A nanobody against a bacterial RidA family protein

The starting design was a nanobody of 118 residues, modelled against a helical face of a bacterial RidA family protein. All structures and binding effects described here were estimated by computation, and only experiments could confirm them.

Target sequence: MLEHRNPRTLRQPTGTYSQVVTARGGTTVYVAGQVATDPSGAIVGEGDLGAQAGRVFANLRAALEAAGAAPSHVAKLTIYVVGLRAESRDLVNAELREMFGDRPPANTLLGVESLARPEYLLEIDAVAVLD

Starting nanobody: QVQLVESGGGLVQPGGSLRLSCAASGFTERLGLMNWYRQVPGQGLEWVTAITRGGYAVIADSVKGRFTVSRDNPKSTVSLQMNSLKPEDTGVYYCMAREQTADAPQHWGQGTQVTVSS

The predicted pose of the binder on its target:
Amino acid sequence: MLEHRNPRTLRQPTGTYSQVVTARGGTTVYVAGQVATDPSGAIVGEGDLGAQAGRVFANLRAALEAAGAAPSHVAKLTIYVVGLRAESRDLVNAELREMFGDRPPANTLLGVESLARPEYLLEIDAVAVLD
Amino acid sequence: QVQLVESGGGLVQPGGSLRLSCAASGFTERLGLMNWYRQVPGQGLEWVTAITRGGYAVIADSVKGRFTVSRDNPKSTVSLQMNSLKPEDTGVYYCMAREQTADAPQHWGQGTQVTVSS
Repeated sequence: MLEHRNPRTLRQPTGTYSQVVTARGGTTVYVAGQVATDPSGAIVGEGDLGAQAGRVFANLRAALEAAGAAPSHVAKLTIYVVGLRAESRDLVNAELREMFGDRPPANTLLGVESLARPEYLLEIDAVAVLD
Repeated sequence: QVQLVESGGGLVQPGGSLRLSCAASGFTERLGLMNWYRQVPGQGLEWVTAITRGGYAVIADSVKGRFTVSRDNPKSTVSLQMNSLKPEDTGVYYCMAREQTADAPQHWGQGTQVTVSS
């Protein structure tokens, strides 16, 4: 069971995230960092952050489904973007809105110099909690 | 099966305006972000805009302030309003959407030609 909170003692969210998520449940799911590869390991959307974001969020959904989890079980995300700027932040927020709706997980979004391979523009890990 | 069909392309003078439309049909309830891409002659595909079902719009820096995107969910259409058009905006404009599933299949329209020339 997840409880989403945006206490008045903090700034209200300016993006797609919750300030605090509390979880009460039995099974914790840790999702490794997802990048924009297809199942063969080939890059999807090289040089195209929008295409890579779409594949990364699809891979996150696939990883959650493999554990019997849904987006509603996700308590925490961390999102890593190479060369983070306003355009890339907004694109990631659009994907978050599509996947999580009005009850988003707690989230950290940060810019990084590079990811494990130079063609990767975006990576997401997650923690989910099943009842 | 999902189908996307673009319309509204044409010839326009620099500084002019065009409005493109993308009509979706089939199992459209599975579609997430609706995108516009363009193919400018001699260049690769360039992402131009995205819009969520809820109307949250994202515009590429290269066209910000000139292009806007809107979405009409009851009609399953997405529109791209292009103002202050420049010759470098010339190209084939494609509508694209991915299904909100783990395999995330992509659907592309056949494109509509925009030509900005005096």

Residues are numbered sequentially along each chain, without an antibody numbering scheme. The nanobody lay mainly along the target helix running from E87 to E98. Its L33, in CDR1, rested against target A94, E95 and E98, while T52, R53, Y56 and V58 of CDR2 covered the stretch from D90 to E98. CDR3 reached a neighbouring helix around target R55 and A62, and its R98 formed a salt bridge with target E95. Framework residues Y37, W47 and D61 met target D48, L91 and R85, respectively.

This design served as the first reference, meaning the best so far, and each round mutated the nanobody and compared the result with the current reference.

The first round made Y56→G in CDR2, and predicted binding was greatly reduced. The tyrosine had lain across target N93, A94 and R97. With glycine, the nanobody could not be placed reliably on the target. Glycine has no side chain and loosens the backbone, so losing the ring probably removed an important support.

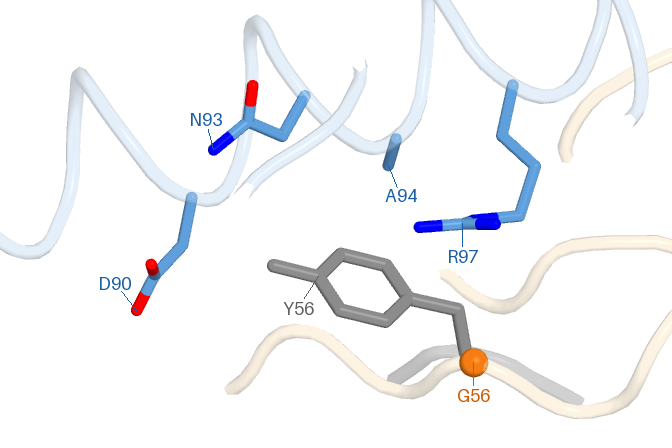
Y56→G beside target D90, N93, A94 and R97, with the old side chain in gray, the new residue in orange and target residues in blue. Only one of the repeated predictions is pictured each time, with dashes for its possible hydrogen bonds; some don't hold up in repeat predictions, and the text doesn't count them.

With A102→V in CDR3, predicted affinity fell. Alanine had touched target A62, and valine also reached R61 and E65, but the nanobody's Y37 no longer rested against target D48. The branched side chain may have nudged the nanobody out of its seat, at a cost the wider contact did not repay.

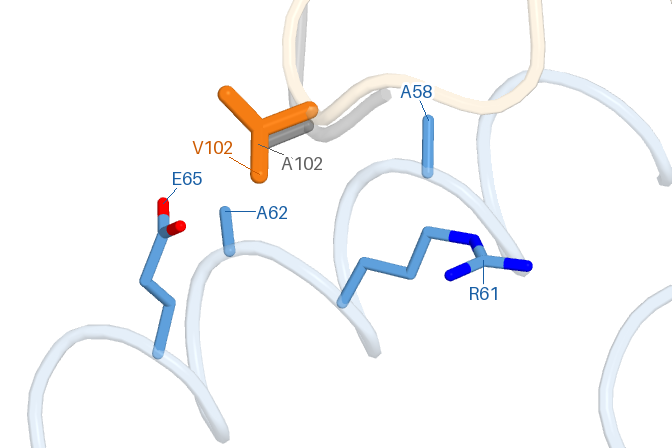
A102→V with target A58, R61, A62 and E65.

Y56→H was expected to be a weaker binder. Where tyrosine had covered target N93, A94 and R97, histidine only grazed R97. Its smaller, more polar ring was apparently a poor cover for this patch.

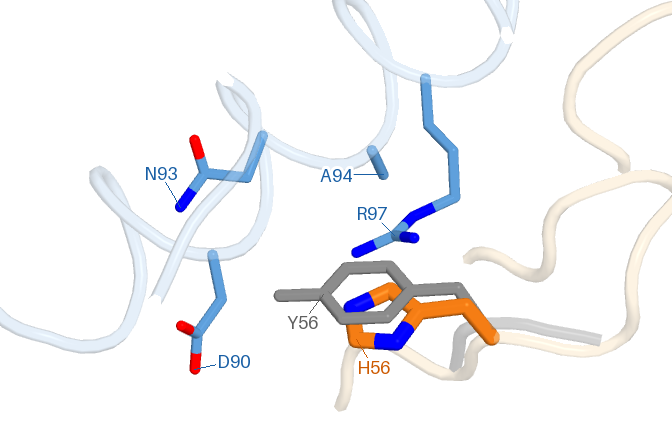
Y56→H with target D90, N93, A94 and R97.

In CDR1, L33→Y brought a large predicted loss. Leucine had fitted against target A94, E95 and E98, whereas the tyrosine variant had no dependable binding position. A long, rigid ring was plausibly too much for a site so close to the helix.

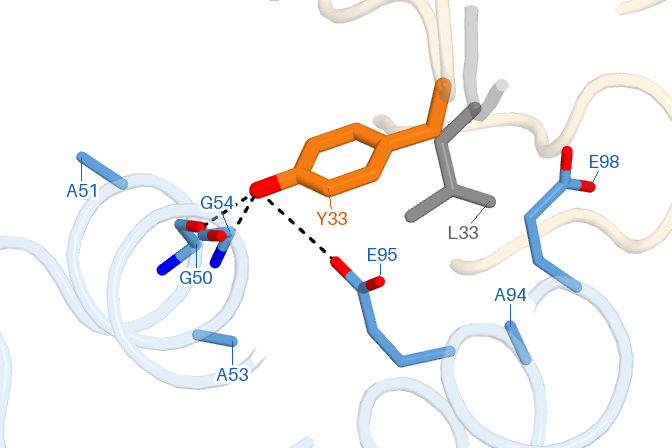
L33→Y with target G50, A51, A53, G54, A94, E95 and E98.

Predicted binding was weaker after T101→V in CDR3. Threonine had only brushed target A58 and R61, and valine, similar in shape but lacking the hydroxyl, brushed R61 alone. The nanobody's Y37 also lost its packing against target D48. The slight local contacts did little to explain the result.

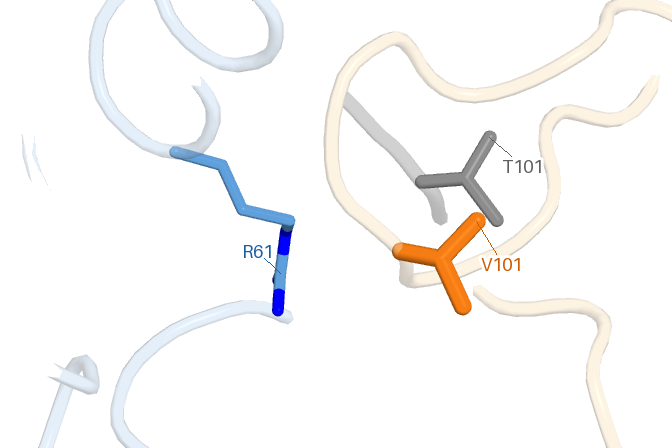
T101→V with target R61.

The next round made G54→D in CDR2, and predicted binding was improved. Glycine had hardly reached target E98, but aspartate formed a salt bridge with target R97. The nanobody's A102 also gained contact with target R61. Offering a negative charge to the arginine was the likely benefit, and this variant became the reference.

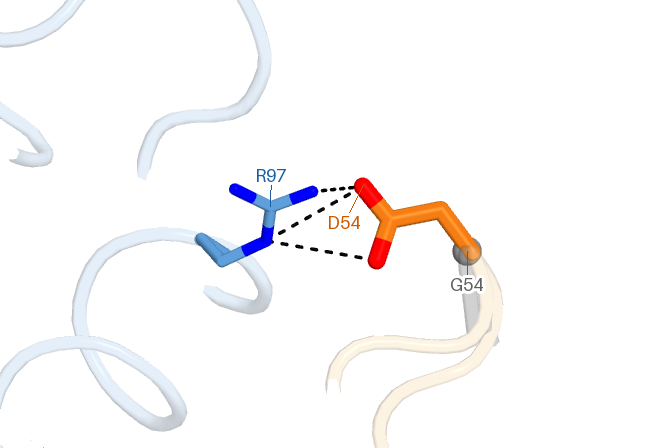
G54→D with target R97.

On that background, Y56→F left predicted binding essentially unchanged. The tyrosine in this reference hydrogen-bonded to target D90. Phenylalanine gave up that bond, and the nanobody's A102 lost contact with target R61, but the ring still covered target N93, A94 and R97. The ring therefore seemed to matter more than the hydroxyl. The reference kept its tyrosine.

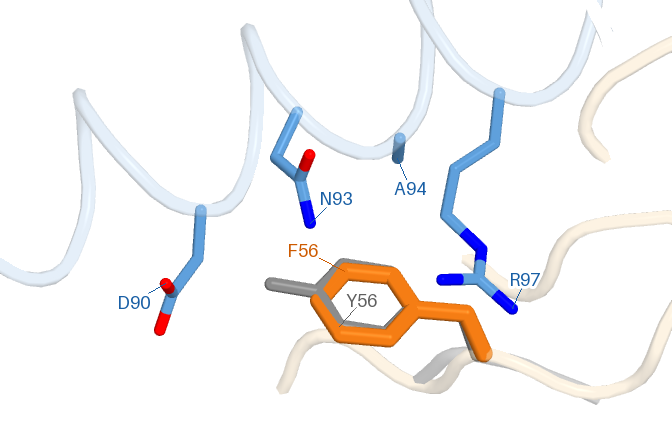
Y56→F with target D90, N93, A94 and R97.

With V58→N in CDR2, predicted affinity fell sharply. Valine had sat against target D90 and L91, and the asparagine variant yielded no trustworthy arrangement of the complex. A polar amide was presumably a poor partner for the leucine's hydrophobic surface.

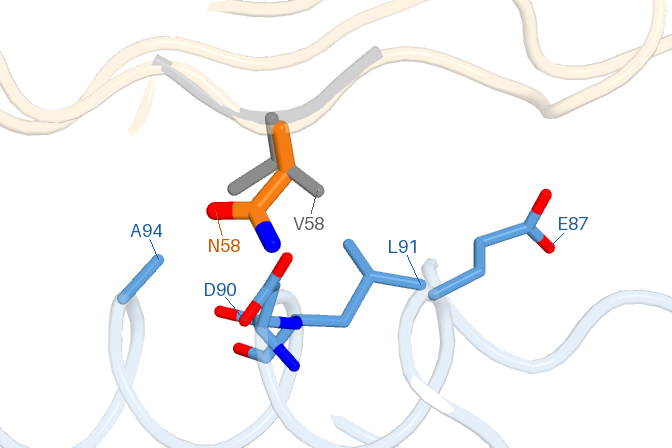
V58→N, laid onto the earlier design's pose, with target E87, D90, L91 and A94.

L33→I in CDR1 gave a predicted gain. In the current reference, leucine touched target E95 and E98, and isoleucine reached A94 as well. The nanobody's Q100 also gained a hydrogen bond to the backbone of target E98. Isoleucine has the same volume but branches nearer the backbone, which may have fitted the helix more snugly. The new reference carried both I33 and D54.

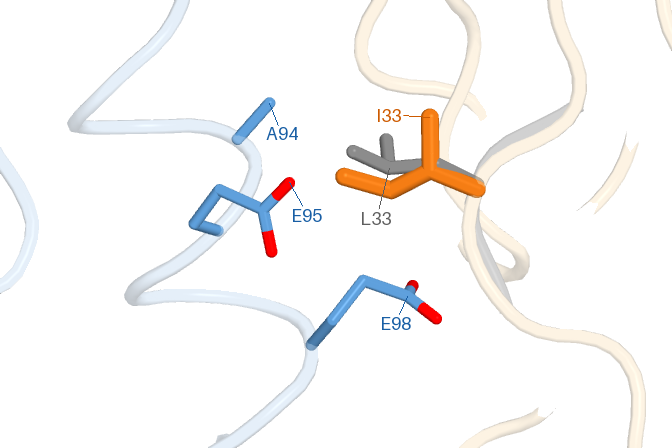
L33→I with target A94, E95 and E98.

T52→L in CDR2 was expected to be a much weaker binder. Leucine kept threonine's contacts with target A94 and E98 and added R97, and the nanobody's K64 gained a salt bridge to target D90. However, its I33 came away from target A94, its Y56 from N93, and its R53 lost a backbone hydrogen bond to E98. The larger side chain seemed to have displaced its neighbours.

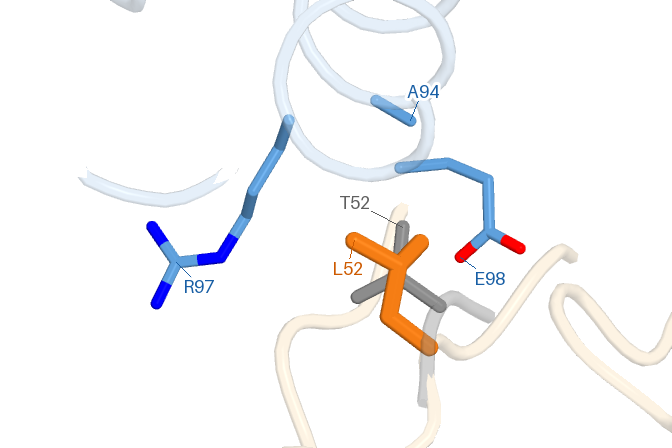
T52→L with target A94, R97 and E98.

After G32→S in CDR1, predicted binding was about the same. Glycine had scarcely met target E98, and serine hydrogen-bonded to it. Such a bond may only replace those the groups would otherwise make with water. The mutation was not carried forward.

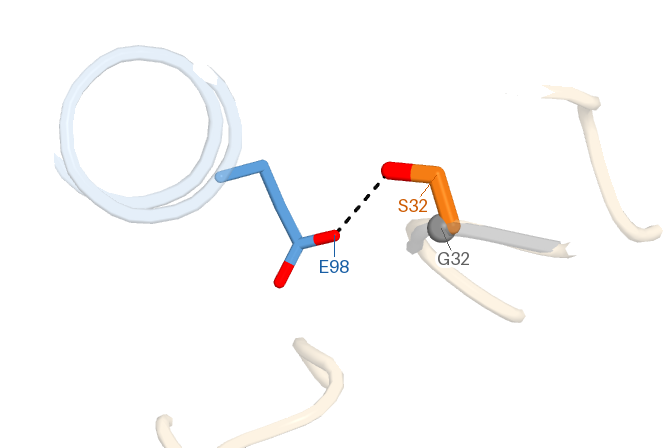
G32→S with target E98.

Y56→R greatly reduced predicted binding. The reference tyrosine now hydrogen-bonded to target N93 while covering N93, A94 and R97. Arginine kept only the contact with R97, setting one positive charge beside another, although the nanobody's D54 gained packing against that residue. Repulsion and the missing ring probably both contributed.

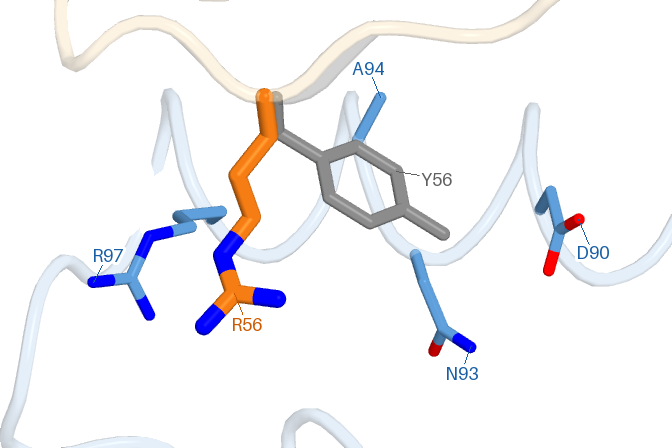
Y56→R with target D90, N93, A94 and R97.

Predicted binding was much weaker with I33→F. Phenylalanine touched target A94, E95 and E98, just as isoleucine had, so the contacts did not explain the loss. Together with the tyrosine result, it suggested that an aromatic ring was too bulky or too rigid here.

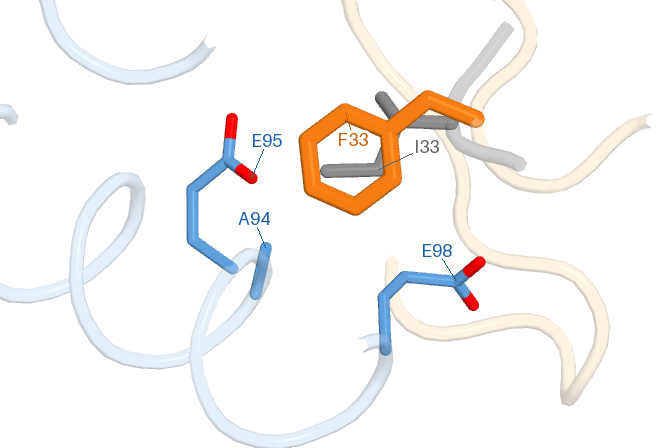
I33→F with target A94, E95 and E98.

V58→I produced a predicted loss. Both side chains lay against target D90 and L91, leaving no clear cause in the contacts. The extra carbon may have crowded a space that valine already filled.

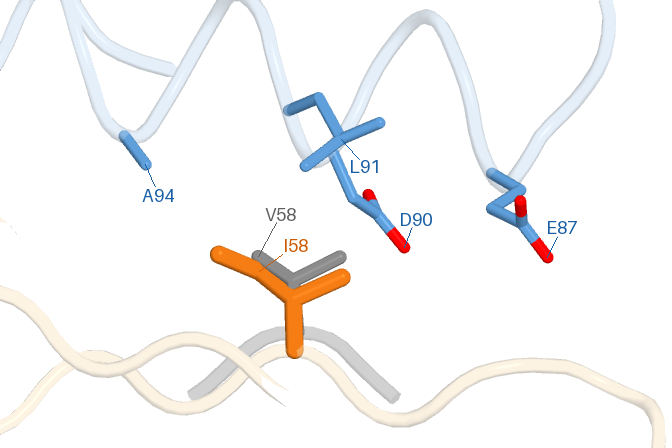
V58→I with target E87, D90, L91 and A94.

With A102→G, predicted affinity fell. Alanine had rested on target R61 and A62, while glycine only skimmed R61, and the nanobody's D103 lost its backbone hydrogen bond to target R55. Since valine had also done worse, a single methyl group seemed the right size to seat this part of CDR3.

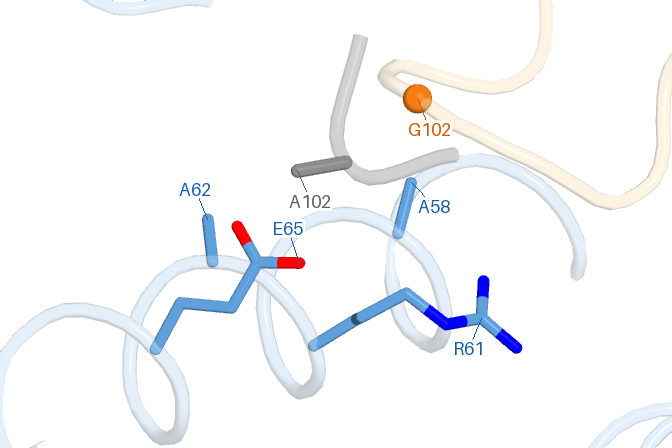
A102→G with target A58, R61, A62 and E65.

The best design overall carried L33→I/G54→D. It was expected to be a stronger binder than the starting nanobody, and its interface was predicted with confidence.

Final nanobody: QVQLVESGGGLVQPGGSLRLSCAASGFTERLGIMNWYRQVPGQGLEWVTAITRDGYAVIADSVKGRFTVSRDNPKSTVSLQMNSLKPEDTGVYYCMAREQTADAPQHWGQGTQVTVSS

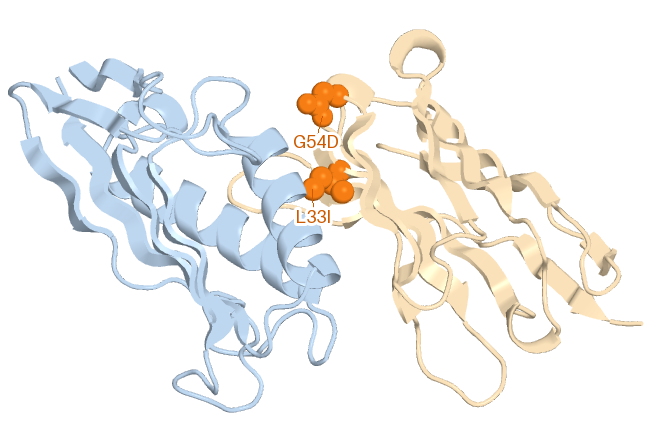
The whole final complex, with the target in pale blue, the nanobody in pale orange and the side chains that differ from the start as orange spheres.

Overall, the predictions favored a close fit along the target helix from D90 to E98. On the nanobody, they favored isoleucine at 33 against target A94, E95 and E98, a compact threonine at 52, and aspartate at 54 to pair with target R97. Position 56 did best with tyrosine or phenylalanine across target N93, A94 and R97, and position 58 with valine against D90 and L91. In CDR3, threonine at 101 and alanine at 102 suited the helix bearing target R61 and A62. The nanobody's Y37, W47, R53, D61, R98, Q100 and D103 also contributed contacts, but were never varied.

The predictions disfavored aromatic rings at 33, extra bulk at 52, 58 or 102, a polar amide at 58, glycine at 56 or 102, and histidine or arginine at 56. Added contacts alone were a poor guide, and the favored side chains were those that matched the local shape or charge without disturbing their neighbours.